# Reshaping a nanobody against an ImmA/IrrE family metallo-endopeptidase

Target, an ImmA/IrrE family metallo-endopeptidase from an Acidobacteriota bacterium (possibly one domain of it): MKHFSLSRIREVFPEFNKRPITENDFWRACKRFRIIVKQLPLSVDGYCERRRGRYYILINSRLTGYKWLHTALHEFCHFLFDAPDQNENYVFYRRPYDRDSIRDGMKRTVEARERFADAFALIAMLPMPELERLAHEDLTENHELLRLCQERIKVRADYGL

Starting nanobody: QVQLQESGGGLVQAGGSLRLTCALSERTRNALSVGWFRQPPGKEREFVASLFGRGRLPHYTDSVKGRFTISRDNAENTLYLQMNSLKTEDTAVYYCAAFAIPRSGGDELPTYWGQGTQVTVSS

Predicted starting complex, target first:
């Protein structure tokens, strides 16, 4: 699945791939959609679930900075594209998946959804204008931002965004 | 009609070396990033190495770190991949790519790809 529905995404984030989507934009979107965000110690970066008609995004409380925002946007992508029908109980673990619980077709779909959510988060954090701006900066001493830019180039190769 | 042209592929024994060359075009001189991808037999195309931004900061996939070196010659507008200590799993068609800045207001733009050059590493 190497295609984004920009119209669907821009109903929520009108400036997607035009300006960076911020933590404030994430909180605003969660309030609009009545998503409960919890931050607590986890063995994974984050996950999402639906319980008793409420949608939850859980983020590991040890995460900060870019990793926090990437995780938050990754899980929000699952809400937009991967959430089941309303009123179903649902847990979507980011990683790892128990191999014994995954059928071949289900495993392929989960892996594709995870790649898509990672790409969504990177495009949201590093839209093309920001990537162009950063290409003119000296990032030698900013290893984390450089790594994100390098991963963002791979996303552009895969999705054309 | 932007065409990137790769050369330097061939058959080589494991442990050997090859140097791939990609002639970049004037349209790709100011690309955000340039790099190399490869497609192993029966697999999807995968990332190998890239140079990012004005500083030409290199990035490598884990399996080639320490063995492959990406570089660019501005005067010749040429991208290189020096491949040392080659392994049979490096067998693939290698593609050079350039990631240009959009010229219009569109969100999607083509990545410019070369035709590919075959690298075959025998045991």
């Amino acid at each position: 699945m190497k295609h984004f529905s920009l119209s669907r995404i821009r109903e929520v984030f009108p400036e997607f791939n035009k300006r960076p989507i911020t933590e404030n934009d994430f909180w605003r979107a969660c309030k609009r959609f009545r998503i409960i965000v919890k931050q607590l110690p986890l063995s994974v970066d984050g996950y999402c679930e639906r319980r008793r008609g409420r949608y939850y995004i859980l983020i590991n409380s040890r995460l900060t900075g870019y990793k926090w925002l990437h995780t938050a946007l990754h899980e929000f992508c699952h809400f937009l594209f991967d959430a089941p029908d309303q009123n179903e109980n649902y847990v979507f673990y980011r990683r790892p998946y128990d191999r014994d619980s995954i059928r071949d077709g289900m495993k392929r779909t989960v892996e594709a959804r995870e790649r898509f959510a990672d790409a969504f988060a990177l495009i949201a954090m590093l839209p093309m204008p920001e990537l162009e701006r950063l290409a003119h900066e000296d990032l030698t001493e900013n290893h984390e931002l450089l790594r994100l830019c390098q991963e963002r180039i791979k996303v552009r190769a895969d999705y054309g965004l | 009609q932007v065409q990137l042209q790769e050369s330097g592929g061939g058959l080589v024994q494991a442990g050997g070396s090859l140097r791939l060359t990609c002639a970049l075009s004037e349209r790709t001189r100011n690309a955000l990033s340039v790099g190399w991808f490869r497609q192993p037999p029966g697999k999807e195309r995968e990332f190998v190495a890239s140079l990012f931004g004005r500083g030409r900061l290199p990035h490598y996939t884990d399996s080639v770190k320490g063995r492959f070196t990406i570089s660019r010659d501005n005067a010749e507008n040429t991208l290189y991949l020096q491949m040392n200590s080659l392994k049979t799993e490096d067998t693939a068609v290698y593609y050079c790519a350039a990631f240009a800045i959009p010229r219009s207001g569109g969100d999607e733009l083509p990545t410019y790809w070369g035709q590919g050059t075959q690298v075959t590493v025998s045991s």

The site was mostly helical. The target's Leu131, Leu134, Ala135, Cys149, Ile153 and Ala157 offered a nonpolar surface, with Glu132, Gln150, Lys154 and Arg156 nearby and Leu139 in an adjoining loop. Numbering is sequential along each chain, with no antibody scheme applied. All structures and binding outcomes here were estimated by computation, and none was measured.

## Trial 1: P58D and D107W

The binder's Pro58 grazed the target's Gln150, while its Asp107 lay against the target's Leu6 and formed a salt bridge with Arg10. After these replacements, the binder was predicted to bind far more loosely. No reliable pose emerged, so contacts could not show whether the new charge or the bulky ring was responsible.

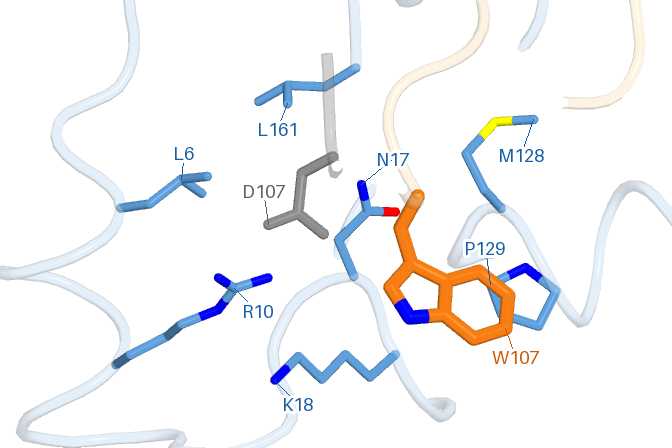
D107W overlaid on the earlier pose near target Leu6 and Arg10, with the old side chain gray, the new one orange and target residues blue. In every panel, a dashed line is a polar contact in that particular model; some don't hold up in repeat predictions, and the text doesn't count them.

## Trial 2: L57N and F99N

The binder's Leu57 rested on the target's Leu139 and Leu146, and its Phe99 covered the target's Ile153 and Ala157. With two asparagines, predicted binding was much weaker, and the pose was uncertain. Small polar amides were probably poor cover for these greasy patches.

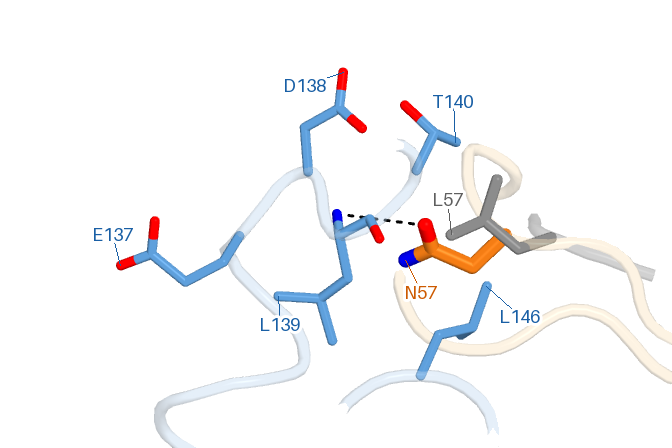
L57N beside target Leu139, Thr140 and Leu146.

## Trial 3: L32H, S33R and F52Y

The binder's Leu32 touched the target's Leu131, and its Ser33 touched Ile153. Its Phe52 reached five target residues: Leu131, Leu134, Ala135, Cys149 and Ile153. The triple mutant was expected to bind far less avidly than the best design so far. It had no dependable pose. Each replacement put a polar or charged group by nonpolar surface, so any could have hurt.

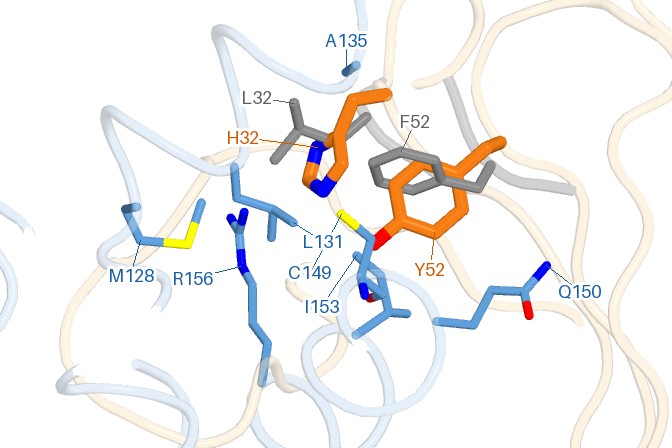
F52Y and L32H overlaid on the earlier pose near target Leu131, Cys149 and Ile153.

## Trial 4: L32F and F52R

The binder's Leu32 and Phe52 shared the target's Leu131, with Phe52 spanning the surrounding pocket. After this pair, the binder was predicted to hold on much more loosely, and it could not be placed with confidence. Burying arginine's charge was a plausible cost, though the larger ring at 32 may have contributed.

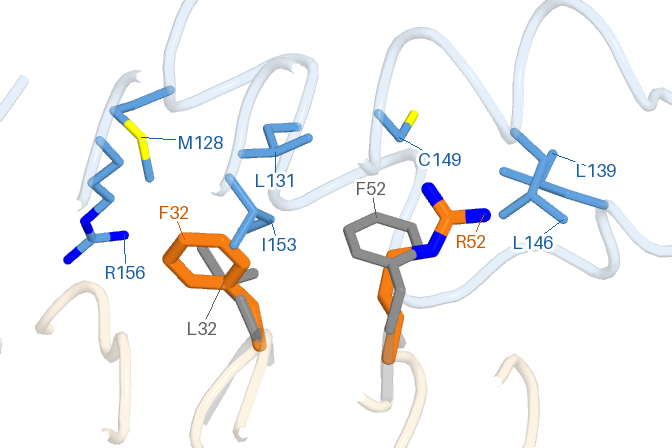
F52R and L32F overlaid on the earlier pose near target Leu131, Leu146 and Ile153.

## Trial 5: F99L and T111V

The binder's Phe99 lay over the target's Ile153 and Ala157, and its Thr111 brushed the target's Arg156 and Ala157. Modelled binding fell sharply, leaving no trustworthy pose. Both new residues were hydrophobic, so the loss of a flat ring or a hydroxyl may have mattered more than greasiness.

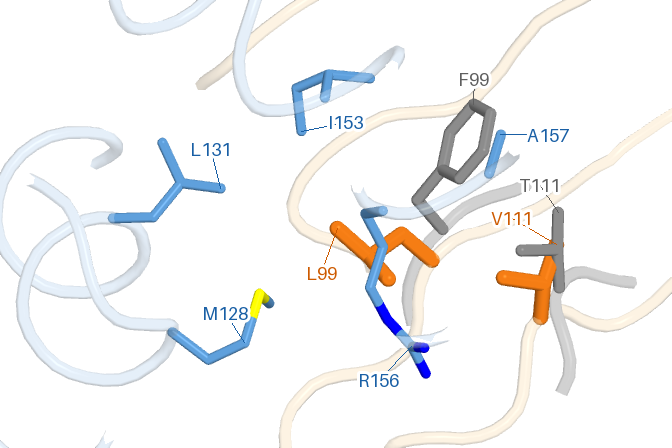
F99L and T111V near target Ile153, Arg156 and Ala157.

## Trial 6: R54K and D107K

The binder's Arg54 made a backbone-to-backbone hydrogen bond with the target's Ala135, and its Asp107 contacted the target's Leu6 and Arg10. This mutant was predicted to bind more avidly and became the best design so far.

Lys54 kept the backbone bond and added contact with the target's His136. Lys107 had no lasting partner, and the binder's Ala100 lost its backbone bond to the target's Arg156. These contacts did not clearly explain the gain, but the Arg10 salt bridge appeared dispensable.

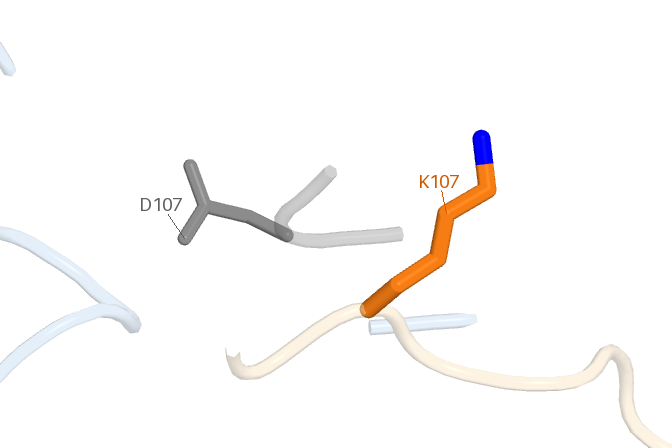
D107K with the old binder laid onto the new pose and no target residue close enough to draw.

## Trial 7: S33E, F52I and P110E

The binder's Ser33 and Phe52 both met the target's Ile153, while its Pro110 just reached the target's Arg156. After the three replacements, the binder was expected to bind far more loosely. Its pose was unresolved. A carboxylate beside nonpolar surface and an underfilled pocket were both possible causes.

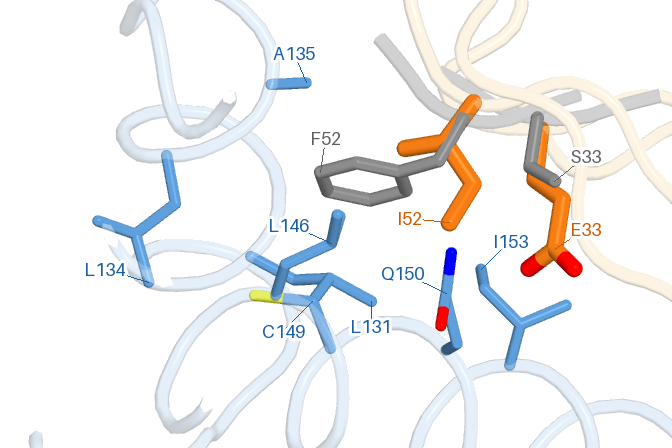
F52I and S33E overlaid on the earlier pose near target Leu131, Cys149 and Ile153.

## Trial 8: G53R

The binder's Gly53 made only glancing contact with the target's Ala135. With arginine there, computed binding was much weaker and no convincing pose remained. Glycine takes little room and permits unusual backbone angles, so a large side chain may have crowded the target or distorted CDR2.

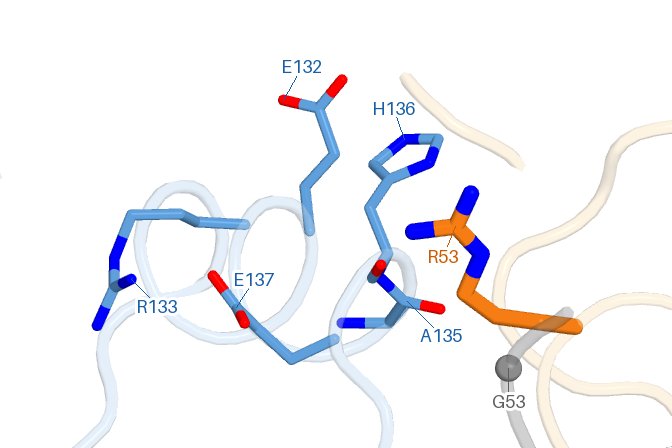
G53R overlaid on the earlier pose near target Glu132, Ala135 and His136.

## Trial 9: L32W and P58Y

The binder's Leu32 now sat against the target's Leu131 and Ile153, and its Pro58 skimmed Gln150. The mutant was expected to bind far less avidly than the best design so far, and it lacked a credible pose. Tryptophan may have been too large, or losing proline may have loosened CDR2.

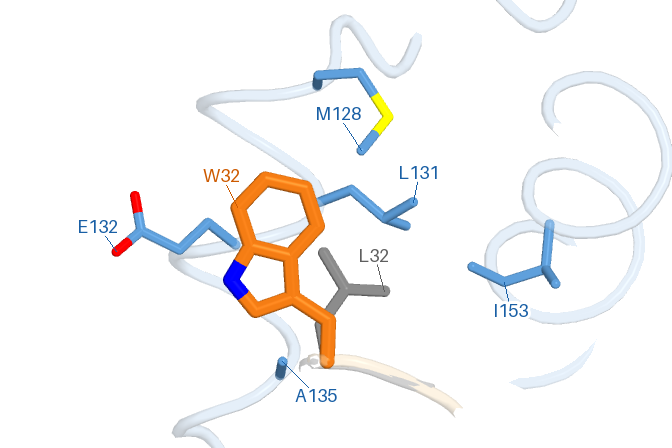
L32W overlaid on the earlier pose near target Leu131, Glu132 and Ile153.

## Trial 10: S33A

The binder's Ser33 rested against the target's Ile153. After S33A, the binder was predicted to bind more tightly, and the replacement was carried forward. Ala33 kept the same contact. Removing the hydroxyl probably spared the cost of burying a polar group against isoleucine, consistent with the poor predictions for variants carrying arginine or glutamate here.

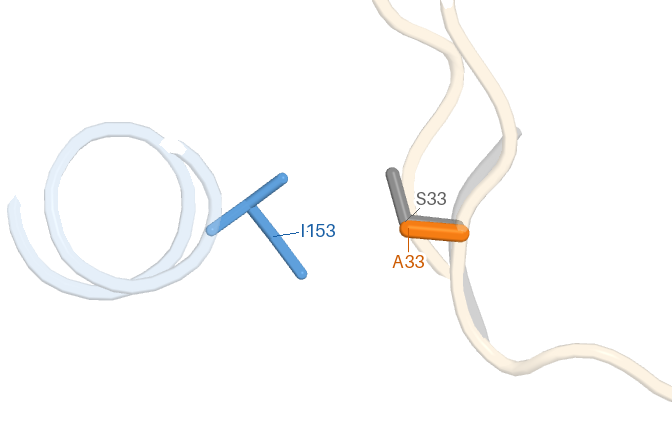
S33A beside target Ile153.

## Trial 11: F52M

The binder's Phe52 still occupied the pocket lined by the target's Leu131, Leu134, Ala135, Cys149 and Ile153. With methionine, predicted binding dropped steeply.

Met52 kept the target's Cys149 and Ile153 but traded the other three for Leu146 and Gln150. The binder's Lys54 lost its hold on the target's Ala135 and His136, while its Leu32 shifted from Glu132 to Ala135 and its Leu109 picked up Glu132. This lone replacement suggested that phenylalanine's rigid, nonpolar ring both filled the pocket and positioned CDR2.

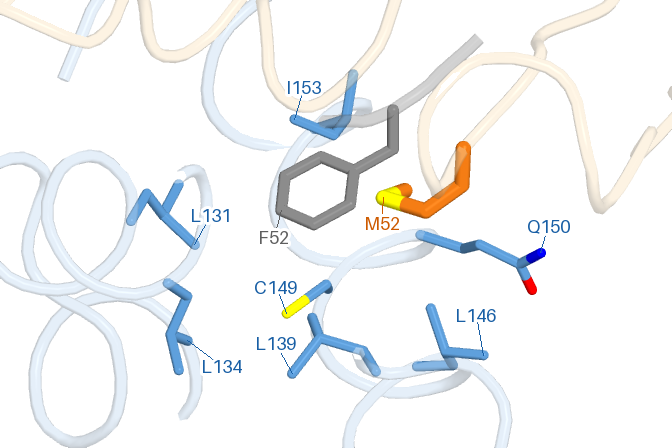
F52M among target Leu131, Leu146, Cys149 and Ile153.

## Trial 12: F52I and P110R

The binder's Phe52 filled the same pocket, and its Pro110 lay at the fringe of the target's Arg156. This mutant was predicted to bind much less avidly, with no settled pose. Branched isoleucine probably could not match the ring's reach, although Arg110 might also have repelled the target's arginine.

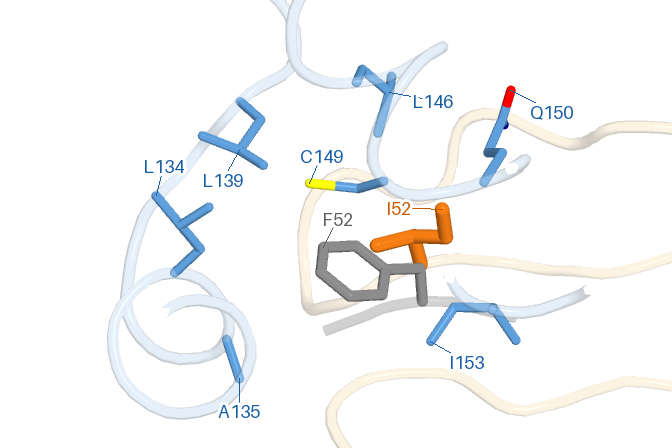
F52I among target Leu134, Ala135, Cys149 and Ile153.

## Trial 13: G55R, L57Y and P110E

The binder's Gly55 had no stable contact, its Leu57 touched the target's Thr140 and Leu146, and its Pro110 grazed Arg156. After these replacements, the binder was predicted to bind more tightly, and all three were kept.

Arg55 formed a salt bridge with the target's Asp138. Tyr57 lay against the target's Leu139, Thr140 and Leu146, hydrogen bonding to Asp138, Thr140 and the backbone of Leu139 and Thr140. Glu110 stayed peripheral. The binder's His59 also gained a hydrogen bond to the target's Glu151, and its Leu109 settled against Arg156. A better grip on the target's loop was the likeliest explanation, though no replacement was tested alone.

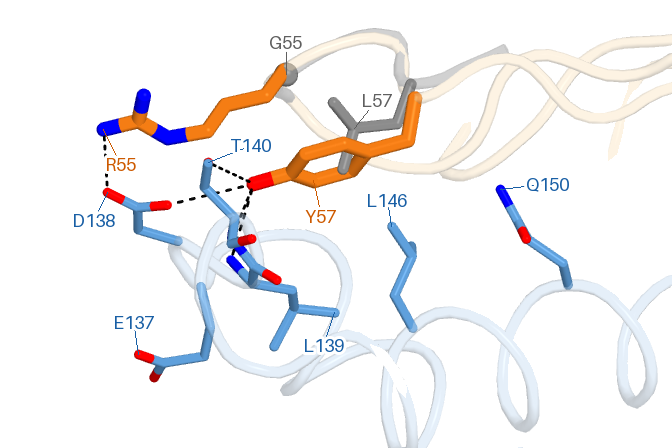
L57Y and G55R beside target Asp138, Leu139, Thr140 and Leu146.

## Trial 14: G53Y, P58L and I101Q

The binder's Gly53 brushed the target's Ala135, its Pro58 backbone hydrogen bonded to Gln150, and its Ile101 leaned on Glu132. Modelled binding became far weaker.

Leu58 and Gln101 preserved those contacts, while Tyr53 found no steady partner. The binder also lost Phe52's contact with the target's Leu134, Lys54's bond to Ala135 and Tyr57's bond to Asp138. Losses clustered in CDR2 suggested that replacing glycine or proline had displaced that loop.

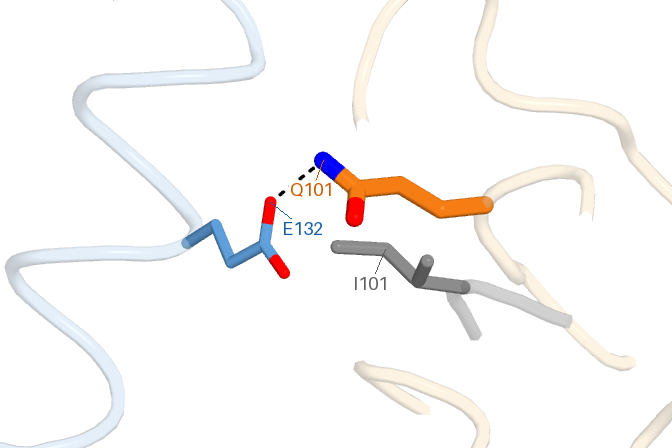
I101Q beside target Glu132.

## Trial 15: F52M, Y57R and E110L

The binder's Phe52 filled the pocket, its Tyr57 gripped the target's Asp138 to Thr140, and its Glu110 scarcely met Arg156. The mutant was expected to bind far less avidly, and its placement was unreliable. F52M had been damaging alone, so little could be inferred about the other two.

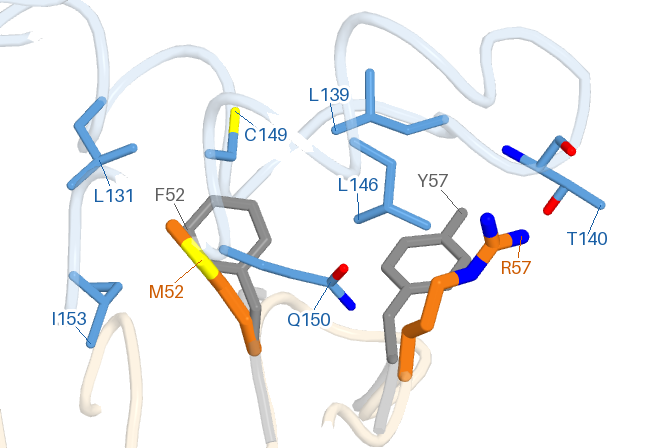
Y57R and F52M overlaid on the earlier pose near target Leu139, Thr140 and Ile153.

## Trial 16: G53I and Y57K

The binder's Gly53 sat lightly against the target's Ala135, and its Tyr57 bonded to the target's loop. After this pair, the binder was expected to bind much more loosely, with no well-defined pose. Bulk at 53 may again have disturbed CDR2, compounding the loss of tyrosine.

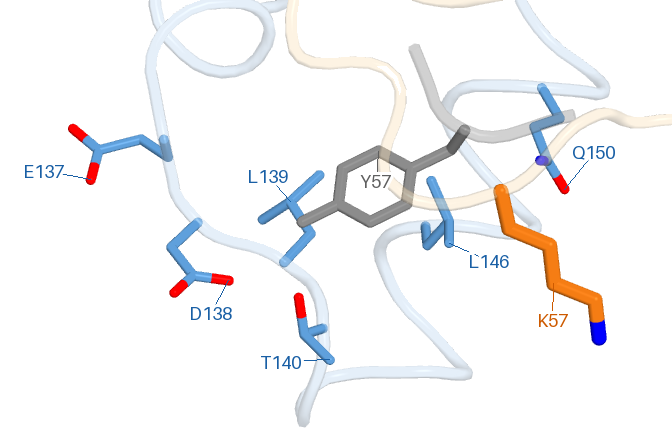
Y57K overlaid on the earlier pose near target Asp138, Leu139 and Thr140.

## Trial 17: Y57K and H59L

The binder's Tyr57 held the target's loop and Leu146, while its His59 lay against the target's Arg147 and Gln150 and hydrogen bonded to Glu151. Predicted binding was weaker than for the best design so far.

Lys57 retained the target's Leu146 and made a backbone bond to Gln150, but let go of the loop. Leu59 kept its packing without the Glu151 bond, and the binder's Phe52 traded the target's Leu134 for Leu146. The missing hydrogen bonds probably accounted for the decline.

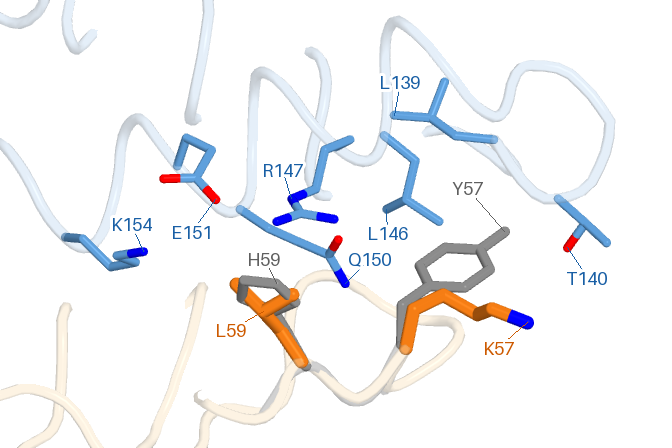
Y57K and H59L near target Thr140, Leu146, Gln150 and Glu151.

## The resulting design

The overall best came from trial 13 and carried S33A, R54K, G55R, L57Y, D107K and P110E. It was predicted to bind far better than the starting nanobody, with a confidently modelled interface.

Final sequence: QVQLQESGGGLVQAGGSLRLTCALSERTRNALAVGWFRQPPGKEREFVASLFGKRRYPHYTDSVKGRFTISRDNAENTLYLQMNSLKTEDTAVYYCAAFAIPRSGGKELETYWGQGTQVTVSS

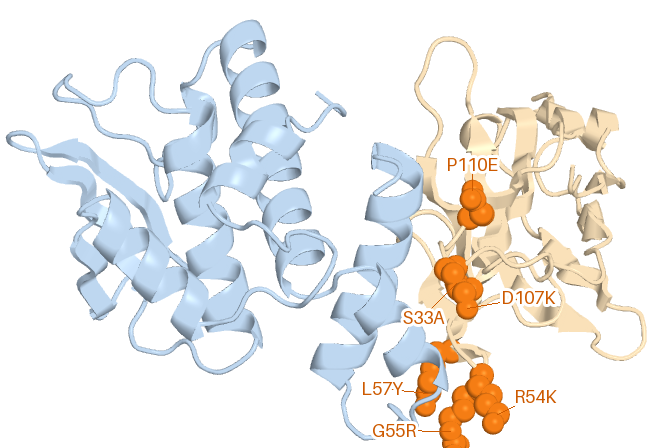
The final complex, with the target pale blue, the binder pale orange and changed side chains as orange spheres.

## What this target wants

The predictions favored a nonpolar core: binder Phe52 in the pocket between the target's Leu131 and Ile153, small Ala33 against Ile153, and Phe99 over Ile153 and Ala157. Around it, they favored binder Arg55 opposite the target's Asp138, Tyr57 offering both a ring and a hydroxyl to the neighboring loop, and His59 bonding to Glu151.

The clearest things to avoid were replacing the binder's Phe52, even with hydrophobic methionine, and putting a large side chain at Gly53. Variants with bigger rings at 32, charges at 33, or replacements of Pro58 or Phe99 also fared poorly in the predictions, though always alongside other changes.